The binder, a nanobody, covered a stretch of β-sheet on a PhnB-like domain-containing protein from Gammaproteobacteria, along with nearby loops and the edge of a helix. None of these nanobodies was made or assayed; all structures and outcomes were computed.

Target sequence: MRIIPYLTFNGNCKQAFALYKEVLGGDLFSMSFAEAPEETGMPKDPNLIMHTCLTVGAFSLMASDCPPGQPFRKPQGVSVSLNVDSVEEAERLFNGLSAGGSVYMPLEKTFWAERFAMFEDRFGIAWMVNCEGEK

Starting nanobody: QVQLQESGGGLVQAGGSLRLSCAASGFISPTYDNGWYRQAPGKEREFVAWILVGYARTYADSVKGRFTISRDNAKNTVYLQMNSLKPEDTAVYYCARLDFIDTRAFEYWGQGTQVTVSS

This is the structural model for those sequences.
Amino acid sequence: MRIIPYLTFNGNCKQAFALYKEVLGGDLFSMSFAEAPEETGMPKDPNLIMHTCLTVGAFSLMASDCPPGQPFRKPQGVSVSLNVDSVEEAERLFNGLSAGGSVYMPLEKTFWAERFAMFEDRFGIAWMVNCEGEK
Amino acid sequence: QVQLQESGGGLVQAGGSLRLSCAASGFISPTYDNGWYRQAPGKEREFVAWILVGYARTYADSVKGRFTISRDNAKNTVYLQMNSLKPEDTAVYYCARLDFIDTRAFEYWGQGTQVTVSS
Repeated sequence: MRIIPYLTFNGNCKQAFALYKEVLGGDLFSMSFAEAPEETGMPKDPNLIMHTCLTVGAFSLMASDCPPGQPFRKPQGVSVSLNVDSVEEAERLFNGLSAGGSVYMPLEKTFWAERFAMFEDRFGIAWMVNCEGEK
Repeated sequence: QVQLQESGGGLVQAGGSLRLSCAASGFISPTYDNGWYRQAPGKEREFVAWILVGYARTYADSVKGRFTISRDNAKNTVYLQMNSLKPEDTAVYYCARLDFIDTRAFEYWGQGTQVTVSS
């Protein structure tokens, strides 16, 4: 059994996962609706993602774009938490993902963590970066 | 290998309803798209409905408002609820599935189920 977050975007999935690969690393797979083997009722647009998967070690994020003209609801009440061992890595992740987004808690020391941040990236995905310290 | 088995076809009067099922067996990916296609005698196979991993759904214009695709992941089954059936809906209905596994996509088809709508 694996638990994998599956995200939905409103036409910008391709750009979001390009950022996530740049910041998180790993292996990226993408298939656009232009590459679908059969008609799907979606436009055959190479910029609309039917499925994408970023794999970082044992963990994966997956996503697709919502069909154009259908109601899209921004994800709410969910965050992806990045738990890391070093302040340097926490700073790199926070700076890479938070640019152009909204920071709710800046990356600072708290009573439970050497560094902790809560933010939403420029694609509407909520993140946490948590570094308890090197031990 | 995934195997798909359609069921629920049959003969129905115009205005009636049928519910098609597409049950998947074998090695089942939890991340997949699924759809329905149909082929009437002497015509090309045509798109009917598609459901994405994220549960967004698309339909051919000819069936919008009458057909509903749905998914039950616990049973590895996708359904096509067909209401207000018309004689032009008569066709063999095929289930198609696109499994996403790591860095690859795999396409599977069922054998088809006959739907006949009488006037």

Residues were numbered sequentially along each chain, without an antibody scheme. Each step began from the best design so far, called the parent.

## Step 1: positions 53 and 58

Given proline in place of Val53 and tyrosine in place of Thr58, the binder was predicted to bind far worse. In the parent's CDR2, Val53 touched target Tyr6, while Thr58 hydrogen-bonded to the backbone of target Thr40 and lay against Gly41, Met42 and Pro67. The variant had no reliable pose, so strain from proline and crowding from tyrosine remained guesses. The parent stayed.

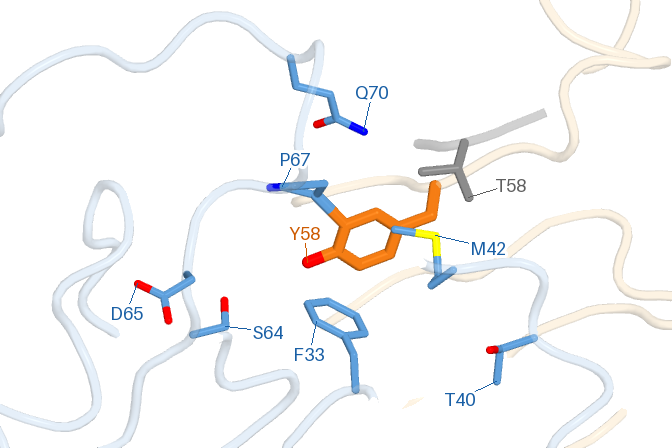
Tyrosine in place of Thr58 near target Thr40, Met42 and Pro67, with the old side chain gray, the new one orange and target residues blue. Only one of the repeated predictions is pictured each time, with dashes for its possible hydrogen bonds; the text counts only contacts that most of the models share.

## Step 2: positions 57 and 100

Glutamine in place of Arg57 with leucine in place of Phe100 was flagged for a large predicted affinity loss. Arg57 had made a backbone hydrogen bond to target Gln70, and Phe100 in CDR3 had rested on target Met50 and His51. The variant could not be placed with confidence, leaving the loss unexplained. Both changes were dropped.

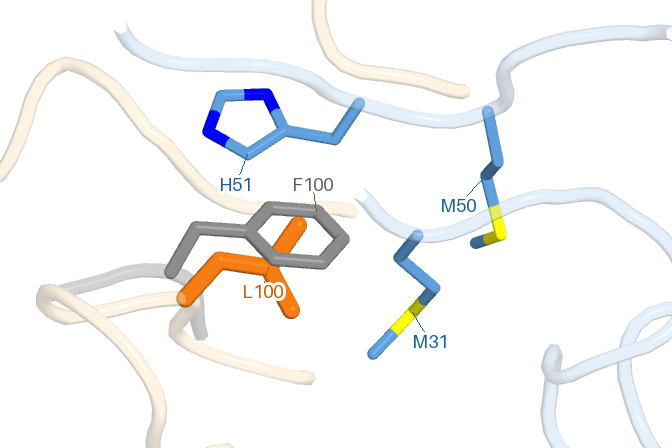
Leucine in place of Phe100, near target Met31, Met50 and His51.

## Step 3: positions 53 and 58

Within CDR2, tyrosine in place of Val53 and lysine in place of Thr58 sharply decreased computed affinity. No dependable complex emerged. The larger side chains may have fitted poorly where compact ones had met target Tyr6 and the Thr40 loop. Neither was kept.

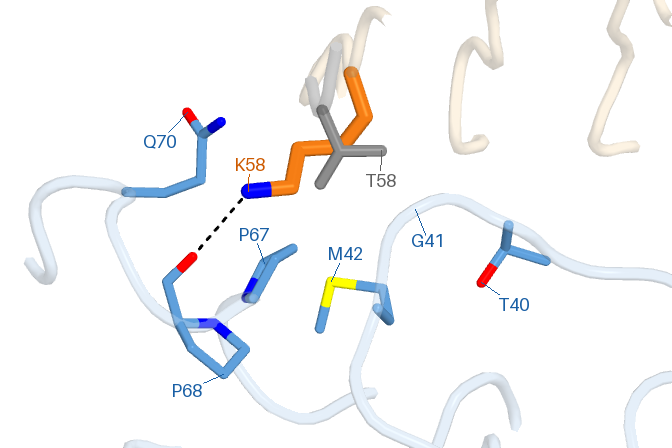
Lysine in place of Thr58, near target Thr40, Gly41 and Met42.

## Step 4: position 58

For the variant with arginine in place of Thr58, expected binding was far weaker than the parent's, and it was set aside. Here position 58 alone was responsible. Although the pose was uncertain, a long, charged side chain plausibly suited this mostly uncharged patch less than threonine, whose hydroxyl had reached the target backbone.

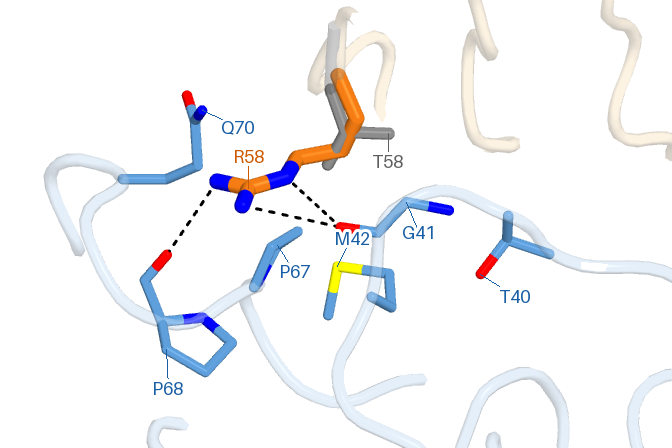
Arginine in place of Thr58, near target Thr40, Met42 and Pro67.

## Step 5: positions 52 and 100

With isoleucine in place of Leu52 and tryptophan in place of Phe100, the binder was expected to bind much worse. Leu52 in CDR2 had made hydrophobic contact with target Phe33 and Pro67. Different branching there, or a larger ring beside target Met50 and His51, may have spoiled the fit, but no trustworthy pose showed which. The parent stood.

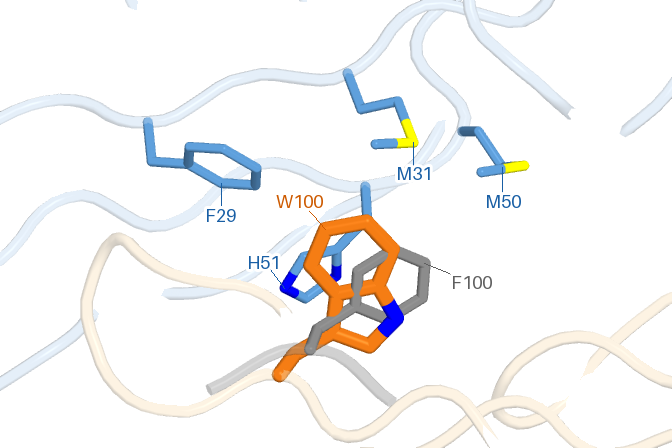
Tryptophan in place of Phe100, near target Phe29, Met50 and His51.

## Step 6: positions 57 and 107

Histidine in place of Arg57 with arginine in place of Glu107 drew a flag for predicted affinity loss. Glu107 in CDR3 had touched target Pro37 and sat near the like-charged Glu38. Reversing its charge could in principle have relieved repulsion, but the variant's placement was unresolved and contacts offered no explanation. The pair was discarded.

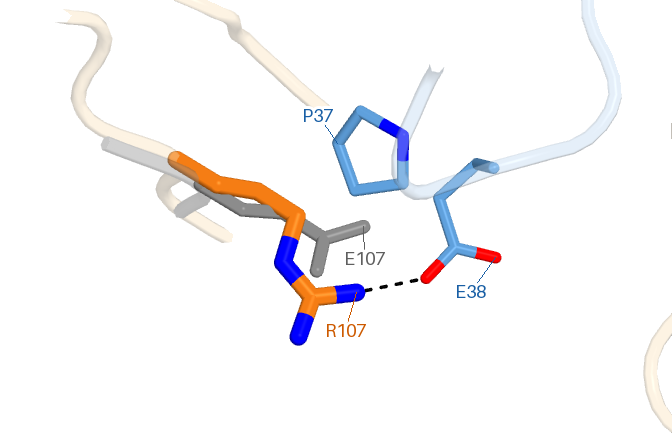
Arginine in place of Glu107, near target Pro37 and Glu38.

## Step 7: positions 100 and 105

Within CDR3, threonine in place of Phe100 and phenylalanine in place of Ala105 greatly lowered modelled affinity. The changes removed a ring beside target Met50 and His51 and added one where alanine had touched target Met31. Without a credible pose, lost contact could not be told from crowding. Neither went forward.

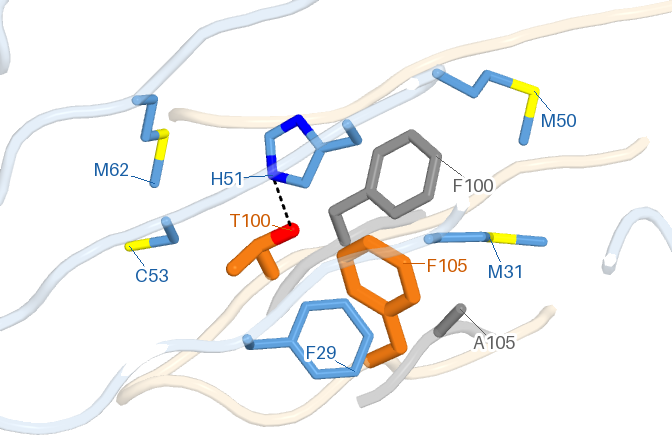
Threonine in place of Phe100 and phenylalanine in place of Ala105, near target Met31, Met50 and His51.

## Step 8: positions 53 and 104

For glutamate in place of Val53 with valine in place of Arg104, predicted binding was far weaker than the parent's. Arg104 in CDR3 had only grazed target Phe29. Burying a carboxylate against target Tyr6 could have been costly, though the pose was too uncertain to confirm this. The parent was retained.

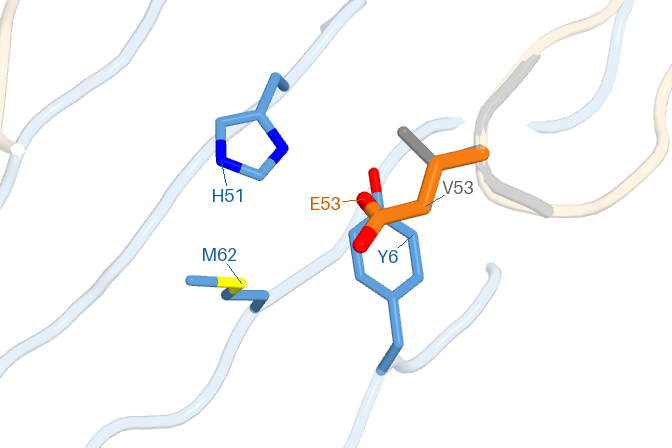
Glutamate in place of Val53, overlaid on the parent's pose near target Tyr6, His51 and Met62.

## Step 9: positions 56 and 58

Given methionine in place of Ala56 and leucine in place of Thr58, the binder was predicted to bind far worse. Both original CDR2 residues had touched target Pro67, and leucine lacked the hydroxyl that had bonded to target Thr40. No reliable structure separated the two effects, and both changes were dropped.

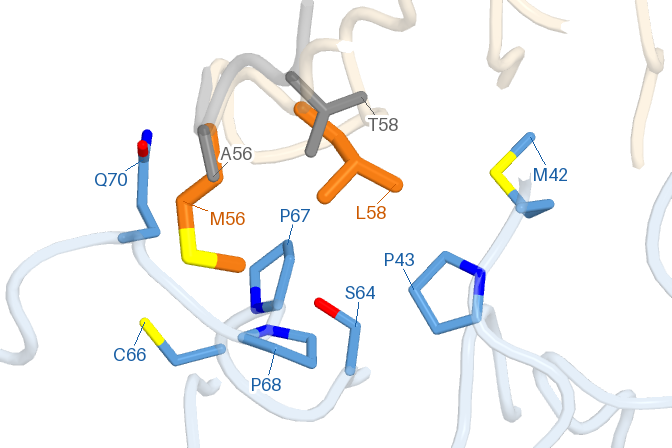
Methionine in place of Ala56 and leucine in place of Thr58, near target Met42, Cys66 and Pro67.

## Step 10: position 56

Tryptophan in place of Ala56 was flagged for a predicted affinity gain. Alanine had reached only target Pro67, whereas the indole spread across Cys66, Pro67, Gln70, Pro71 and Phe72. Binder Thr31 also gained contact with target Tyr6. Aromatic faces pair well with proline rings, so fuller coverage of this loop probably explained the gain. This variant became the parent.

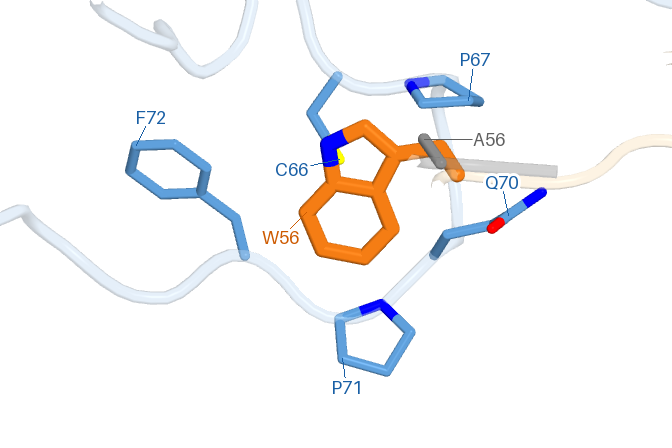
Tryptophan in place of Ala56, near target Cys66, Pro67, Gln70, Pro71 and Phe72.

## Step 11: positions 57 and 58

Within CDR2, histidine in place of Arg57 and glutamine in place of Thr58 left computed affinity about the same. His57 preserved the backbone bond to target Gln70. Gln58 still touched target Gly41 and Met42 but lost Pro67 and the bond to Thr40.

Elsewhere, binder Leu52, Trp56 and Glu107 picked up target Met50, Asp65 and Glu38, respectively, while binder Leu98 and Ala105 lost target Met50 and Met31. These shifts may have cancelled, and the threonine bond appeared dispensable in this setting. The parent stayed.

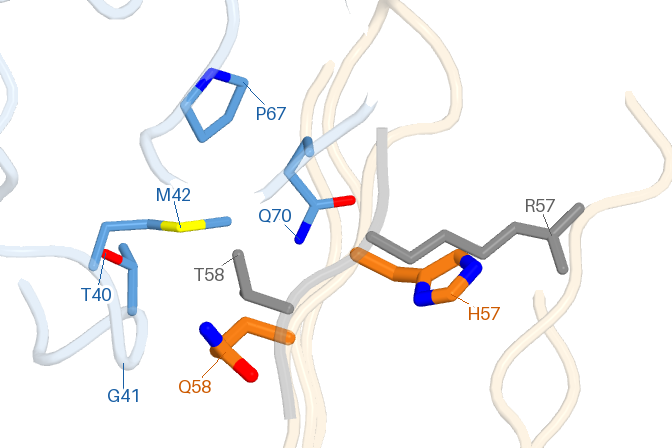
Histidine in place of Arg57 and glutamine in place of Thr58, near target Gly41, Met42 and Gln70.

## Step 12: position 56

For histidine in place of Trp56, expected binding fell far below the parent's, with no dependable pose. The smaller, more polar ring presumably could not cover the target loop from Cys66 to Phe72 as the indole had. Tryptophan was kept.

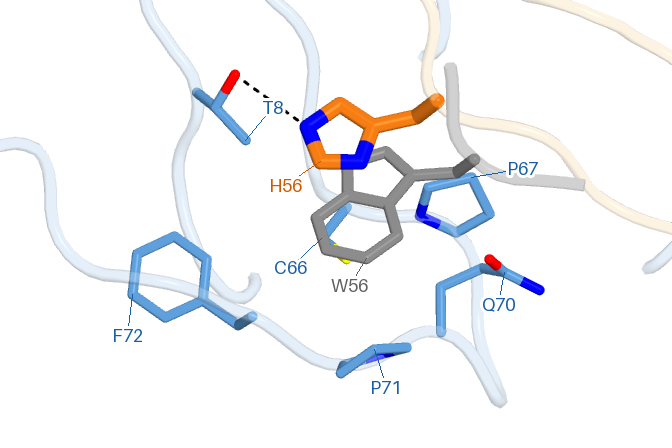
Histidine in place of Trp56, near target Pro67, Pro71 and Phe72.

## Step 13: positions 55 and 100

With glycine in place of Tyr55 and leucine in place of Phe100, the binder was predicted to bind better. Position 55 in CDR2 had no lasting target contact before or after. Leu100 kept target His51 but lost Met50. Nearby, binder Ile101 gained a backbone hydrogen bond to target His51, and binder Asp102 met target Cys53 and hydrogen-bonded to Ser60.

CDR3 may have settled more closely onto the sheet. The same leucine had belonged to a losing pair in step 2, so context seemed to matter, and neither change earned sole credit. Both entered the parent.

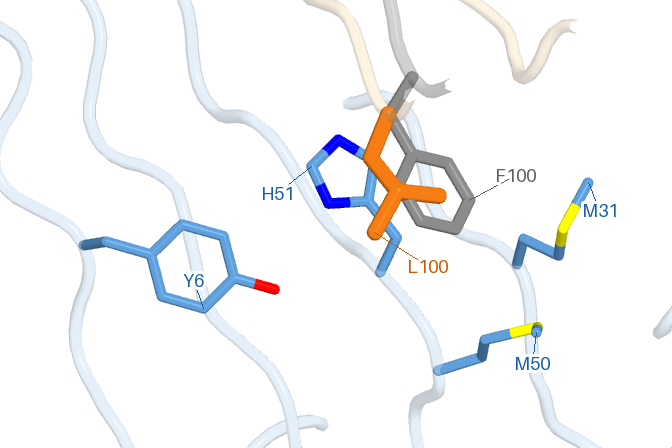
Leucine in place of Phe100, near target Tyr6, Met50 and His51.

## Step 14: positions 100 and 103

Aspartate in place of Leu100 with alanine in place of Thr103 raised a flag for a large computed affinity loss. Asp100 left target His51 for Phe29, which Ala103 also contacted and Thr103 had merely brushed. Binder Ile101 lost its bond to target His51, and binder Trp56 and Leu98 lost target Phe72 and Met50, respectively.

A new hydrogen bond from binder Asp33 to target His51, and contacts from binder Leu52 to target Met42 and Met50, did not compensate. A charge on this largely hydrophobic patch may have displaced CDR3. The parent stood.

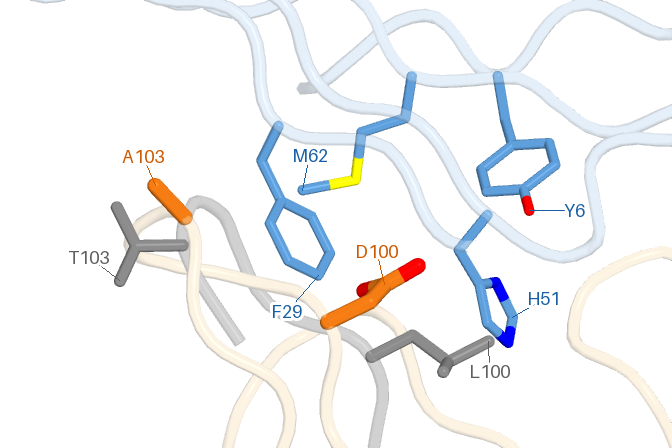
Aspartate in place of Leu100 and alanine in place of Thr103, near target Phe29 and His51.

## Step 15: positions 101 and 105

Within CDR3, threonine in place of Ile101 and isoleucine in place of Ala105 increased predicted affinity. Thr101 preserved the backbone bond to target His51. Ile105 reached target Phe29 as well as Met31, which alanine had already touched. Added hydrophobic contact was a plausible cause, although neither change was tried alone. Both were carried forward.

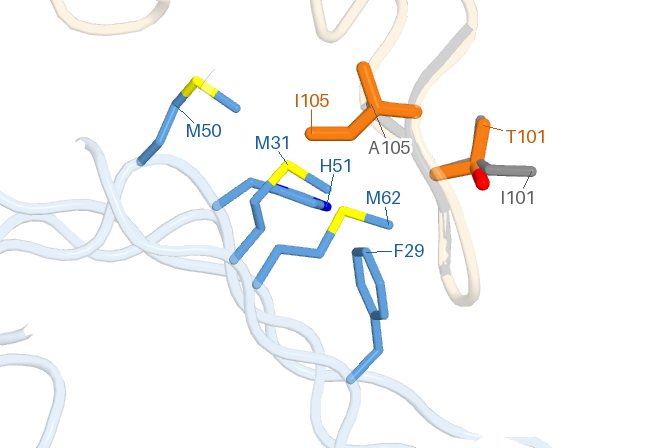
Threonine in place of Ile101 and isoleucine in place of Ala105, near target Phe29, Met31 and His51.

## Step 16: positions 33 and 101

For alanine in place of Asp33 with valine in place of Thr101, expected binding was far weaker than the parent's. Asp33 in CDR1 had only skimmed target Met50, and neither new residue held a steady contact. The backbone bond to target His51 vanished, as did binder Asp102's bond to target Ser60 and binder Glu107's contact with target Glu38. Since nonpolar isoleucine had supported the His51 bond, Asp33 may have helped position CDR3, though its role was not isolated. Neither change was kept.

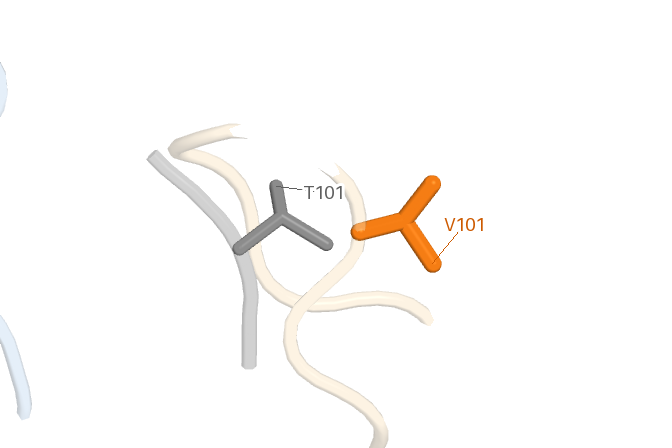
Valine in place of Thr101, with the parent overlaid on the new pose and no target residue close enough to draw.

## The best design

The step 15 variant was best overall, with predicted binding far better than the start's. It carried Gly55, Trp56, Leu100, Thr101 and Ile105.

Final sequence: QVQLQESGGGLVQAGGSLRLSCAASGFISPTYDNGWYRQAPGKEREFVAWILVGGWRTYADSVKGRFTISRDNAKNTVYLQMNSLKPEDTAVYYCARLDLTDTRIFEYWGQGTQVTVSS

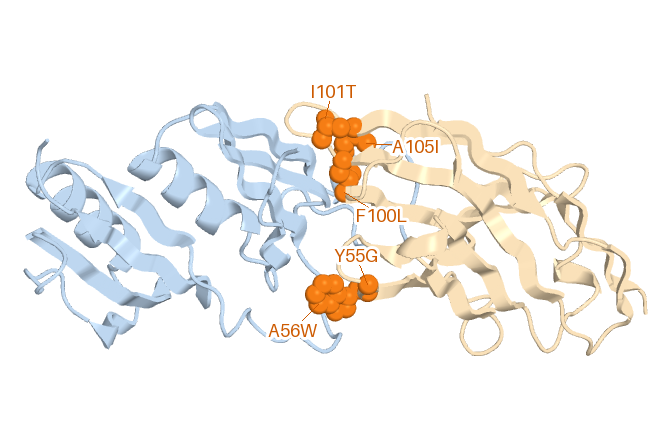
The whole final complex, with the target pale blue, the binder pale orange and side chains that differ from the start as orange spheres.

In CDR2, the predictions favored a broad aromatic at 56 against the target's Pro67 loop, with Leu52 and Val53 retained against target Phe33 and Tyr6. Position 58 suited a neutral polar residue, threonine or, in one combination, glutamine. Positions 57 and 101 supplied backbone hydrogen bonds to target Gln70 and His51.

In CDR3, they favored aliphatic residues at 100 and 105 over target His51, Phe29 and Met31, with binder Asp102 bonding to target Ser60 and forming a salt bridge with Arg2. Framework Tyr37, Arg45, Phe47 and Trp109, never varied, held the target loop from Glu38 to Gly41.

The predictions most clearly disfavored histidine at binder position 56 and arginine at 58. On the weaker evidence of paired changes, they also argued against acids at 53 or 100, bulkier rings at 100 or 105, and stripping polarity from 33 and 101 together.